Side-chain swaps in a minibinder against a DOPA 4,5-dioxygenase family protein

Target, from Alphaproteobacteria: MNTPLVDRKPIDIAEIHSYHAHIYYEVGRTRADAELLRSWIAERFLVQLGAWHDEFVGPHSRSMYQVAFTPDLFPSFAPWLMLNRQGLAVLVHPNTDSPYEDHSAHALWLGEILPVRLNDLPKSIRAIGESHRAIVPNTAPHLN

Starting binder: MTYAQVRLRADREFLDQDPGPEGREAYRRIRALLERFRASGDPEEQRRALEEAERILREYLRRR

This is the structural model for those sequences.
């Protein structure tokens, strides 16, 4: 990074299109805690709950499920997770043009910081001709 | 599609929805092919792995 300090500008927060929270668990140990948390989330927040992934998916190396949500929920949902994650590790990250940076420089970890396979992630979705996906909240997710 | 596109689309699809047993098998095959792509130093092997991964992904999306 060779940009002189006087010329640096903050990144516009409008670059954040949405957020993901990844709720990590271990099948033989903490799956029940993750189930309880999932039910609490489904009851209280209008989010998109992804499927259970007992086998790792994408860049993640532990069992998890994804929670996708719009930026207006961050001020309530993220602090609520701080209080209610049941000891589970949680990654909260924005969705910007750079999934690579979103899972690294932009990441907010609650509890244990887990390895993420950054090499699986593009540095720019625009550069590969892709766009952001809309958040489609689900009202009847599979809770267990 | 390029390697990066196939990987991004496959990962997104499997994170956003429950893929079911056939979908999970398709994802395992796609992931293995993308790993072969990344590990190979032979462009022809890379091309074949990527083409097959893309074919599996397109078929999965068509059936949904």
């Amino acid at each position: 990074m060779n940009t002189p300090l006087v010329d640096r500008k903050p990144i516009d927060i409008a670059e954040i299109h949405s957020y993901h929270a990844h709720i990590y668990y271990e099948v033989g140990r903490t799956r029940a805690d993750a189930e309880l948390l999932r039910s609490w989330i489904a009851e209280r927040f209008l989010v998109q709950l992804g499927a259970w992934h007992d086998e790792f998916v994408g860049p993640h190396s532990r069992s998890m499920y994804q929670v996708a949500f719009t930026p207006d929920l961050f001020p309530s949902f993220a602090p609520w997770l701080m209080l209610n994650r049941q000891g589970l590790a949680v990654l909260v990250h924005p969705n910007t043009d750079s999934p690579y940076e979103d899972h690294s420089a932009h990441a907010l970890w609650l509890g244990e910081i887990l390895p993420v396979r950054l090499n699986d992630l593009p540095k720019s979705i625009r550069a590969i001709g892709e766009s952001h996906r809309a958040i489609v909240p689900n009202t009847a997710p599979h809770l267990n | 599609m390029t390697y990066a596109q196939v990987r991004l689309r496959a990962d997104r699809e499997f994170l956003d929805q429950d893929p079911g047993p056939e979908g999970r098998e398709a994802y395992r095959r796609i992931r293995a092919l993308l790993e072969r792509f990344r590990a190979s130093g032979d462009p022809e092997e890379q091309r074949r792995a990527l083409e097959e991964a893309e074919r599996i992904l397109r078929e999965y999306l068509r059936r949904r």

All structures and outcomes here were computed rather than measured, so every statement about binding is a prediction.

1. Swapping binder Asp16 to Glu and Arg31 to Leu was predicted to destabilize the complex severely. Asp16, in the loop after the first helix, had hydrogen-bonded to target Gln66 and formed a salt bridge with Arg133. The longer Glu gave up both for target His20 and Gln48. Leu31, in the second helix, lay against target Val57. The lost loop contacts may have mattered, but neither swap was tested alone.

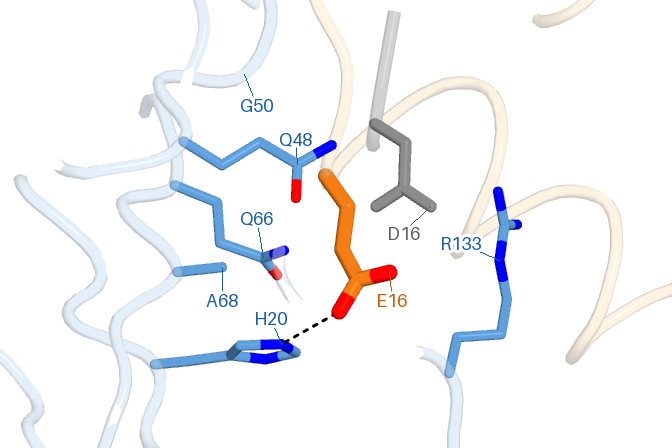
Asp16 to Glu near target His20, Gln48, Gln66 and Arg133, with the old side chain gray, the new one orange and target residues blue. The close-ups each come from a single predicted structure, whose polar contacts are dashed; the discussion ignores those that don't recur across predictions.

2. With binder Asp18 to Pro, the mutant ranked higher and became the running best. This loop position went from resting on target Ala51 to merely grazing it, while binder Leu8 reached target Pro122 and Arg31 reached Val57. Proline restricts the backbone, so it may have helped by shaping the loop.

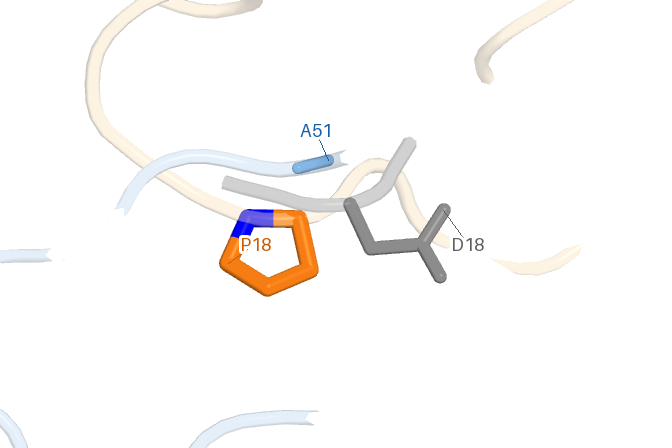
Asp18 to Pro beside target Ala51.

3. Arg7 to Phe, in the binder's first helix, was predicted to impair binding greatly. The ring still touched target Asp120 but could not keep arginine's salt bridge to it. Binder Leu8 also left target Pro122, and Asp11 left Gly58. In this setting, the ring apparently found too little packing to repay those losses.

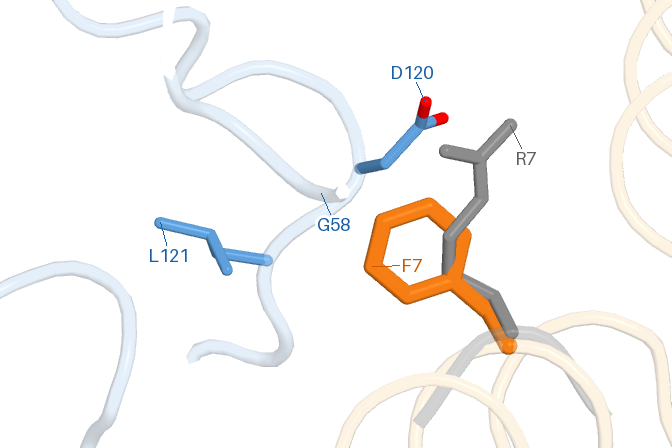
Arg7 to Phe near target Gly58, Asp120 and Leu121.

4. Replacing binder Glu35 with Trp was predicted to be very harmful. From the second helix, Glu35 had formed a salt bridge with target Arg117, close to Asp120. A bulky, neutral ring may have suited this charged patch poorly, but the mutant had no reliable placement from which to judge.

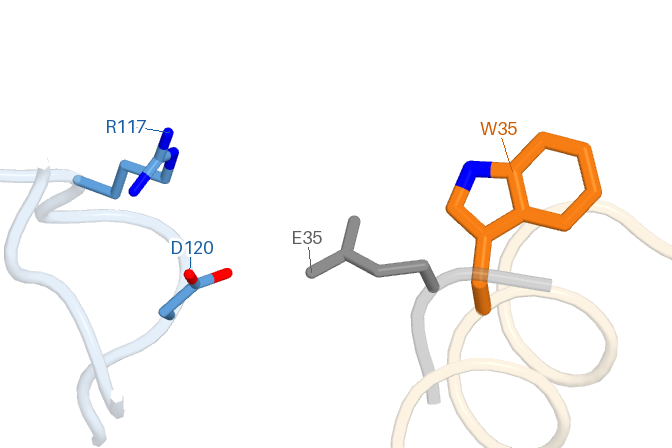
Glu35 to Trp near target Arg117 and Asp120.

5. A mutant combining binder Leu8 to Trp and Leu15 to Thr outperformed the running best in silico, and both swaps were kept. Leu8 had touched target Pro122 and Glu130; the broader Trp also covered Pro99, Ile125 and Ile128, a nonpolar surface suited to a large ring. Thr15, at the end of the first helix, traded leucine's packing on target Val57 and Met64 for contact with Gln66, a hydrogen bond to His53 and backbone pairing with Ala51. Either swap could have supplied the gain.

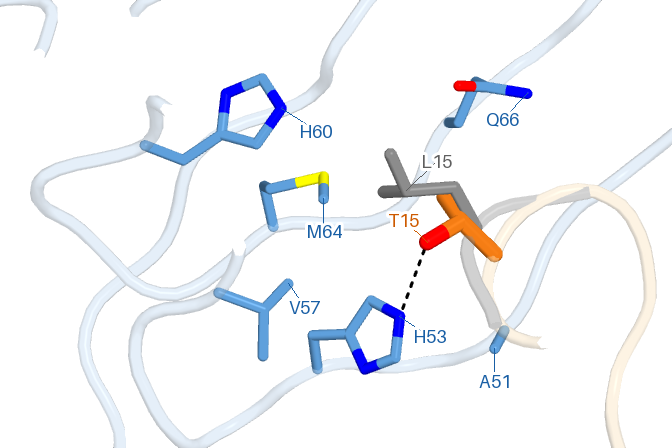
Leu15 to Thr among target Ala51, His53, Val57, Met64 and Gln66.

6. Together, binder Ala4 to His, Arg7 to Phe and Pro19 to Leu were predicted to stabilize the complex, and all were carried forward. Whereas Ala4 had touched target Ile128, His4 hydrogen-bonded to the Asn119 backbone and lay along Asp120, Leu121 and Pro122. Leu19 made fuller contact with target Ala51 than proline had. Unlike in mutant 3, Arg7 had no salt bridge to lose, and Phe7 reached target Gly58 and Pro59 as well as Asp120. Its value probably depended on its neighbors, though its own share was not isolated.

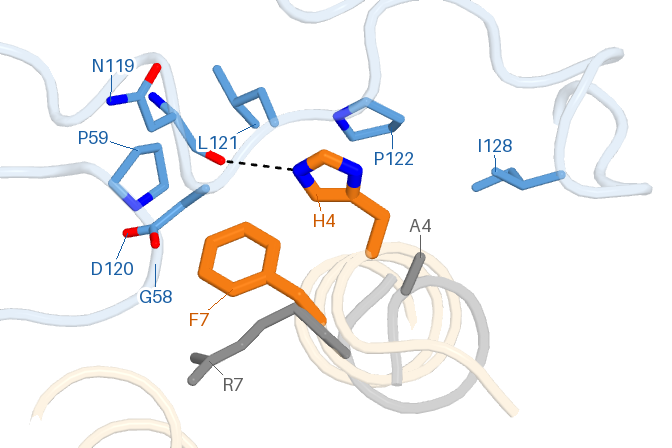
Ala4 to His and Arg7 to Phe near target Gly58, Pro59, Asn119, Asp120 and Pro122.

7. Changing binder Glu13 to Ser was predicted to be harmless but brought no gain, so Glu stayed. The short serine lost the salt bridge to target Arg133 and scarcely reached that residue. The bridge seemed dispensable, perhaps because binder Asp16 also paired with Arg133.

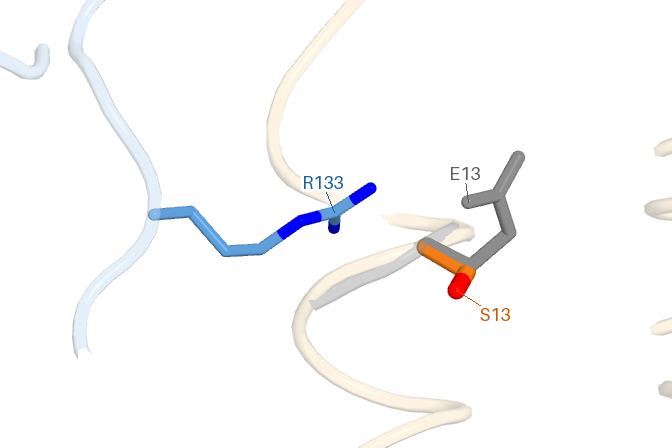
Glu13 to Ser beside target Arg133.

8. The mutant with binder Thr15 to Ser and Pro18 to Asn ranked far lower. Ser15 kept the backbone pairing with target Ala51 but lost the hydrogen bond to His53 and the packing on His53 and Gln66. Asn18 made no lasting contact, and binder Asp16 and Gln17 lost backbone hydrogen bonds to the target. Removing threonine's methyl group, the proline ring or both may have loosened this stretch.

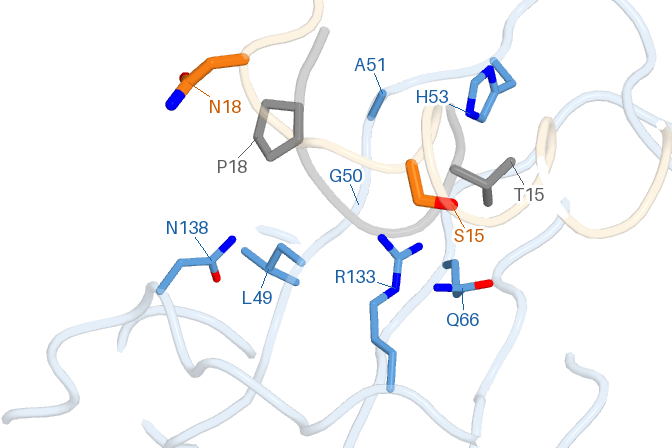
Thr15 to Ser and Pro18 to Asn near target Gly50, Ala51, His53 and Gln66.

9. Binder Phe7 to Asn, Arg9 to Ile and Asp11 to Glu underperformed badly in silico. The small, polar Asn7 left target Gly58 and Pro59, and Ile9 touched Glu130 without arginine's salt bridge. Position 11 stayed marginal. Binder His4 also lost its hold on target Asn119, Asp120 and Leu121, suggesting that the swaps together unseated the start of the helix.

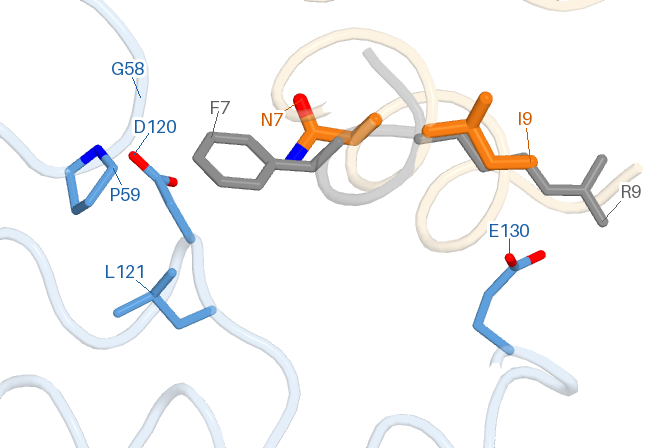
Phe7 to Asn and Arg9 to Ile near target Gly58, Pro59, Asp120 and Glu130.

10. A large drop in rank followed binder Arg12 to Tyr, Asp16 to Ile and Pro18 to Tyr. Tyr12 lost arginine's hydrogen bond to the target Ser131 backbone. Ile16 lay against target Gln48 and Gln66 but could not reproduce aspartate's side-chain bonds to Gln66 and Arg133. Tyr18 gained hydrogen bonds to target Arg38 and His142, which evidently did not compensate.

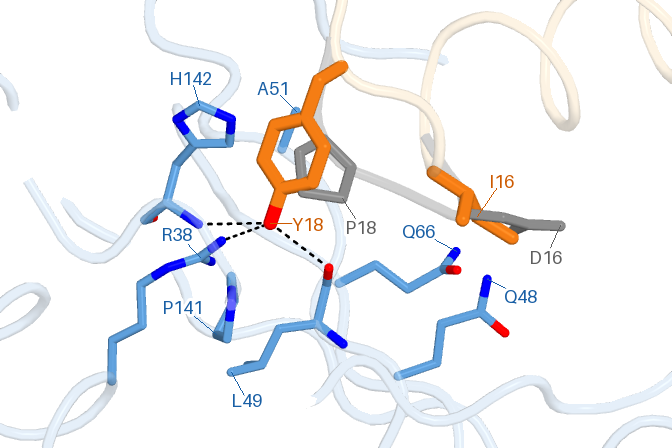
Asp16 to Ile and Pro18 to Tyr near target Arg38, Gln48, Ala51, Gln66 and His142.

11. On its own, binder Pro18 to Ala was predicted to destabilize the complex markedly. Proline had only brushed target Arg38, Leu49, Gly50, Ala51 and Asn138, and alanine brushed just Ala51. Nearby, binder Phe14 lost its backbone bond to target His53, and Thr15 lost its pairing with Ala51. As in mutant 2, this suggested that proline positioned its neighbors.

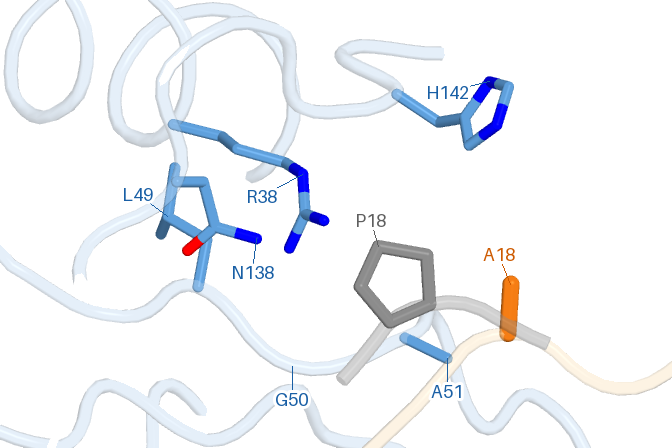
Pro18 to Ala near target Arg38, Leu49, Gly50, Ala51 and Asn138.

12. Swapping binder Trp8 to Glu and Arg9 to Lys was predicted to impair binding severely. No trustworthy pose emerged, so the new contacts were unknown. Lysine preserved the positive charge, whereas glutamate replaced the ring covering the target's nonpolar patch with an acid near target Glu130. That made Glu8 the likelier cause, though an unproven one.

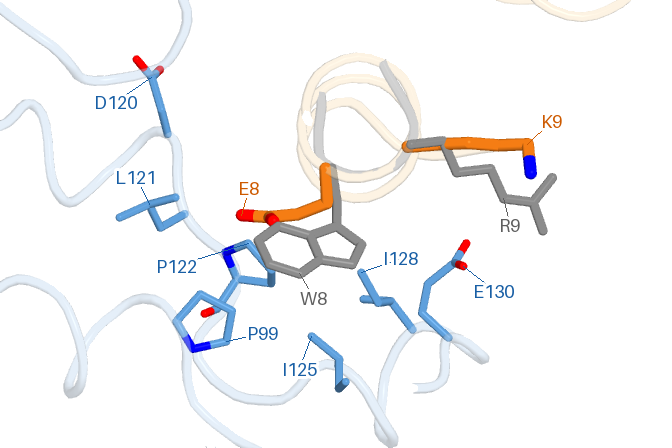
Trp8 to Glu and Arg9 to Lys, laid onto the earlier design's pose, near target Pro99, Pro122, Ile125, Ile128 and Glu130.

13. Combining binder Trp8 to Tyr, Arg12 to Tyr and Glu13 to Gln gave a mutant that ranked far lower. The smaller ring at position 8 kept target Ile125 and Glu130 but lost Pro99, Pro122 and Ile128. Tyr12 again lacked the bond to target Ser131, and Gln13 made no stable contact. Since serine had been tolerated at 13, the tyrosines were the stronger suspects.

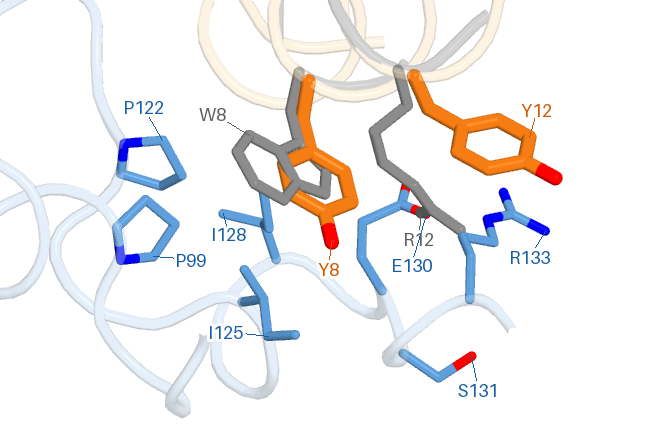
Trp8 to Tyr and Arg12 to Tyr near target Pro99, Pro122, Ile125, Ile128, Ser131 and Arg133.

14. Binder Phe14 to Ile was predicted to be harmful. Phe14 had bonded to target His53 only through its backbone, yet that bond vanished, and binder Thr15 lost its pairing with target Ala51 and its packing on Gln66. The β-branched isoleucine may have distorted the end of the helix, as side-chain contacts with the target did not explain the result.

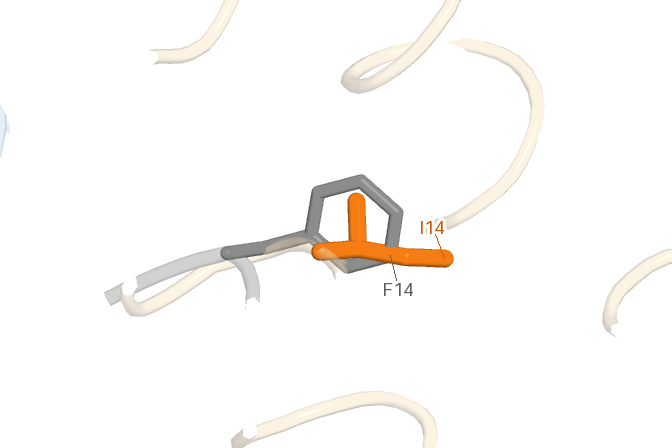
Phe14 to Ile, with no target residue close enough to be drawn.

15. With binder Gln5 to Asn and Asp16 to Phe, the mutant fell far behind in silico. Asn5 kept glutamine's packing and hydrogen bond at target Ile128. Phe16 spread over target Gln48, Gly50, Gln66 and Ala68 but lost aspartate's polar bonds, and binder Thr15 lost its pairing with target Ala51. This site seemed to prefer a short acid, although position 16 was never changed alone.

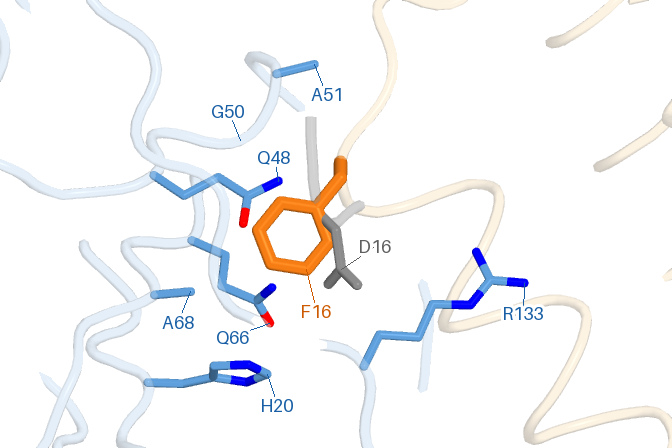
Asp16 to Phe near target Gln48, Gly50, Gln66, Ala68 and Arg133.

16. The binder swaps His4 to Arg, Glu13 to Lys and Arg38 to Lys were predicted to be very harmful in combination. Arg4 kept the bond to the target Asn119 backbone but not the ring's packing on Asp120, Leu121 and Pro122. Lys13 no longer paired with target Arg133, while Lys38 preserved the salt bridge to Asp120. Lost packing or charge repulsion at position 13 could have been responsible.

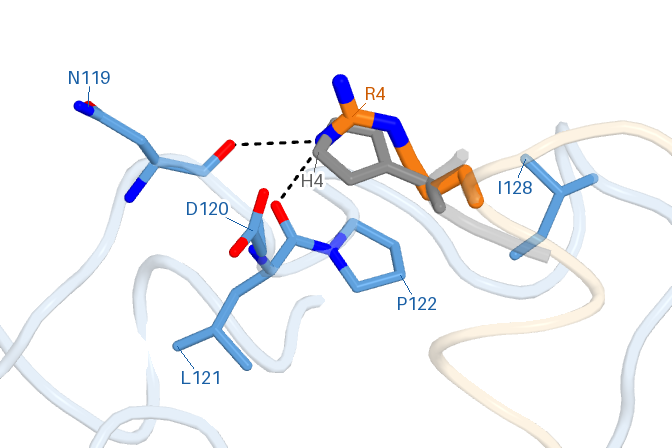
His4 to Arg near target Asn119, Asp120, Leu121 and Pro122.

17. Alone, binder Arg12 to Tyr ranked far lower. Tyrosine still lay against target Arg133 but lost the hydrogen bond to the Ser131 backbone. Binder Asp16 also lost its salt bridge to target Arg133, and Thr15 its hydrogen bond to His53. Arginine's reach and hydrogen bonding apparently outweighed the like charge beside it. This swap may also have accounted for much of the decline in mutants 10 and 13.

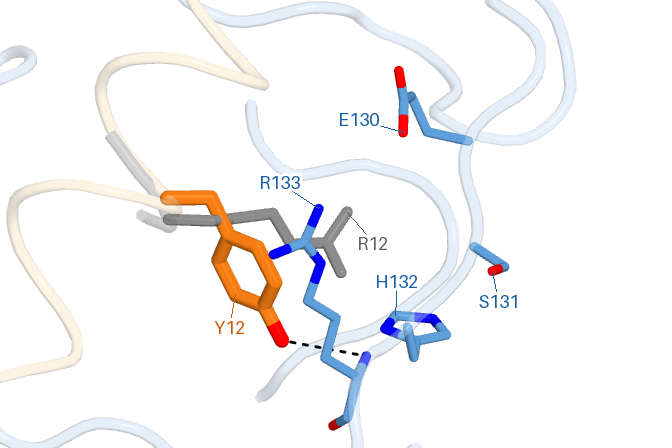
Arg12 to Tyr near target Glu130, Ser131, His132 and Arg133.

The best design overall was mutant 6, which ranked far higher than the start and had a confidently predicted interface. It carried Ala4 to His, Arg7 to Phe, Leu8 to Trp, Leu15 to Thr, Asp18 to Pro and Pro19 to Leu.

Final binder: MTYHQVFWRADREFTDQPLGPEGREAYRRIRALLERFRASGDPEEQRRALEEAERILREYLRRR

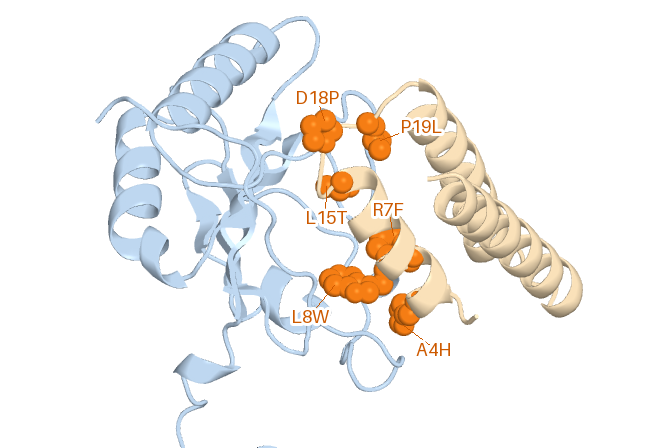
The whole final complex, with the target pale blue, the binder pale orange and side chains that differ from the start as orange spheres.

Against this target, the predictions favored rings early in the binder's first helix: His4 along target Asn119 to Pro122, Trp8 across Pro99, Pro122, Ile125 and Ile128, and, in their company, Phe7 on Gly58 and Pro59. Further along, they favored polar side chains: Arg9 for target Glu130, Arg12 for the Ser131 backbone, Thr15 for His53, and Asp16 for Gln66 and Arg133. Binder Phe14 and Pro18 appeared to support the helix end and loop beside target Ala51 and His53, while position 13 tolerated serine.

The clearest swaps to avoid, each tested alone, were Tyr at 12, Ile at 14, Ala at 18 and, in an earlier design, Trp at 35. Smaller residues at 8 and larger ones at 16 also fared poorly, though only alongside other swaps. Mutants that added contacts while disturbing the hydrogen bonds around binder Thr15 and Asp16 repeatedly ranked lower.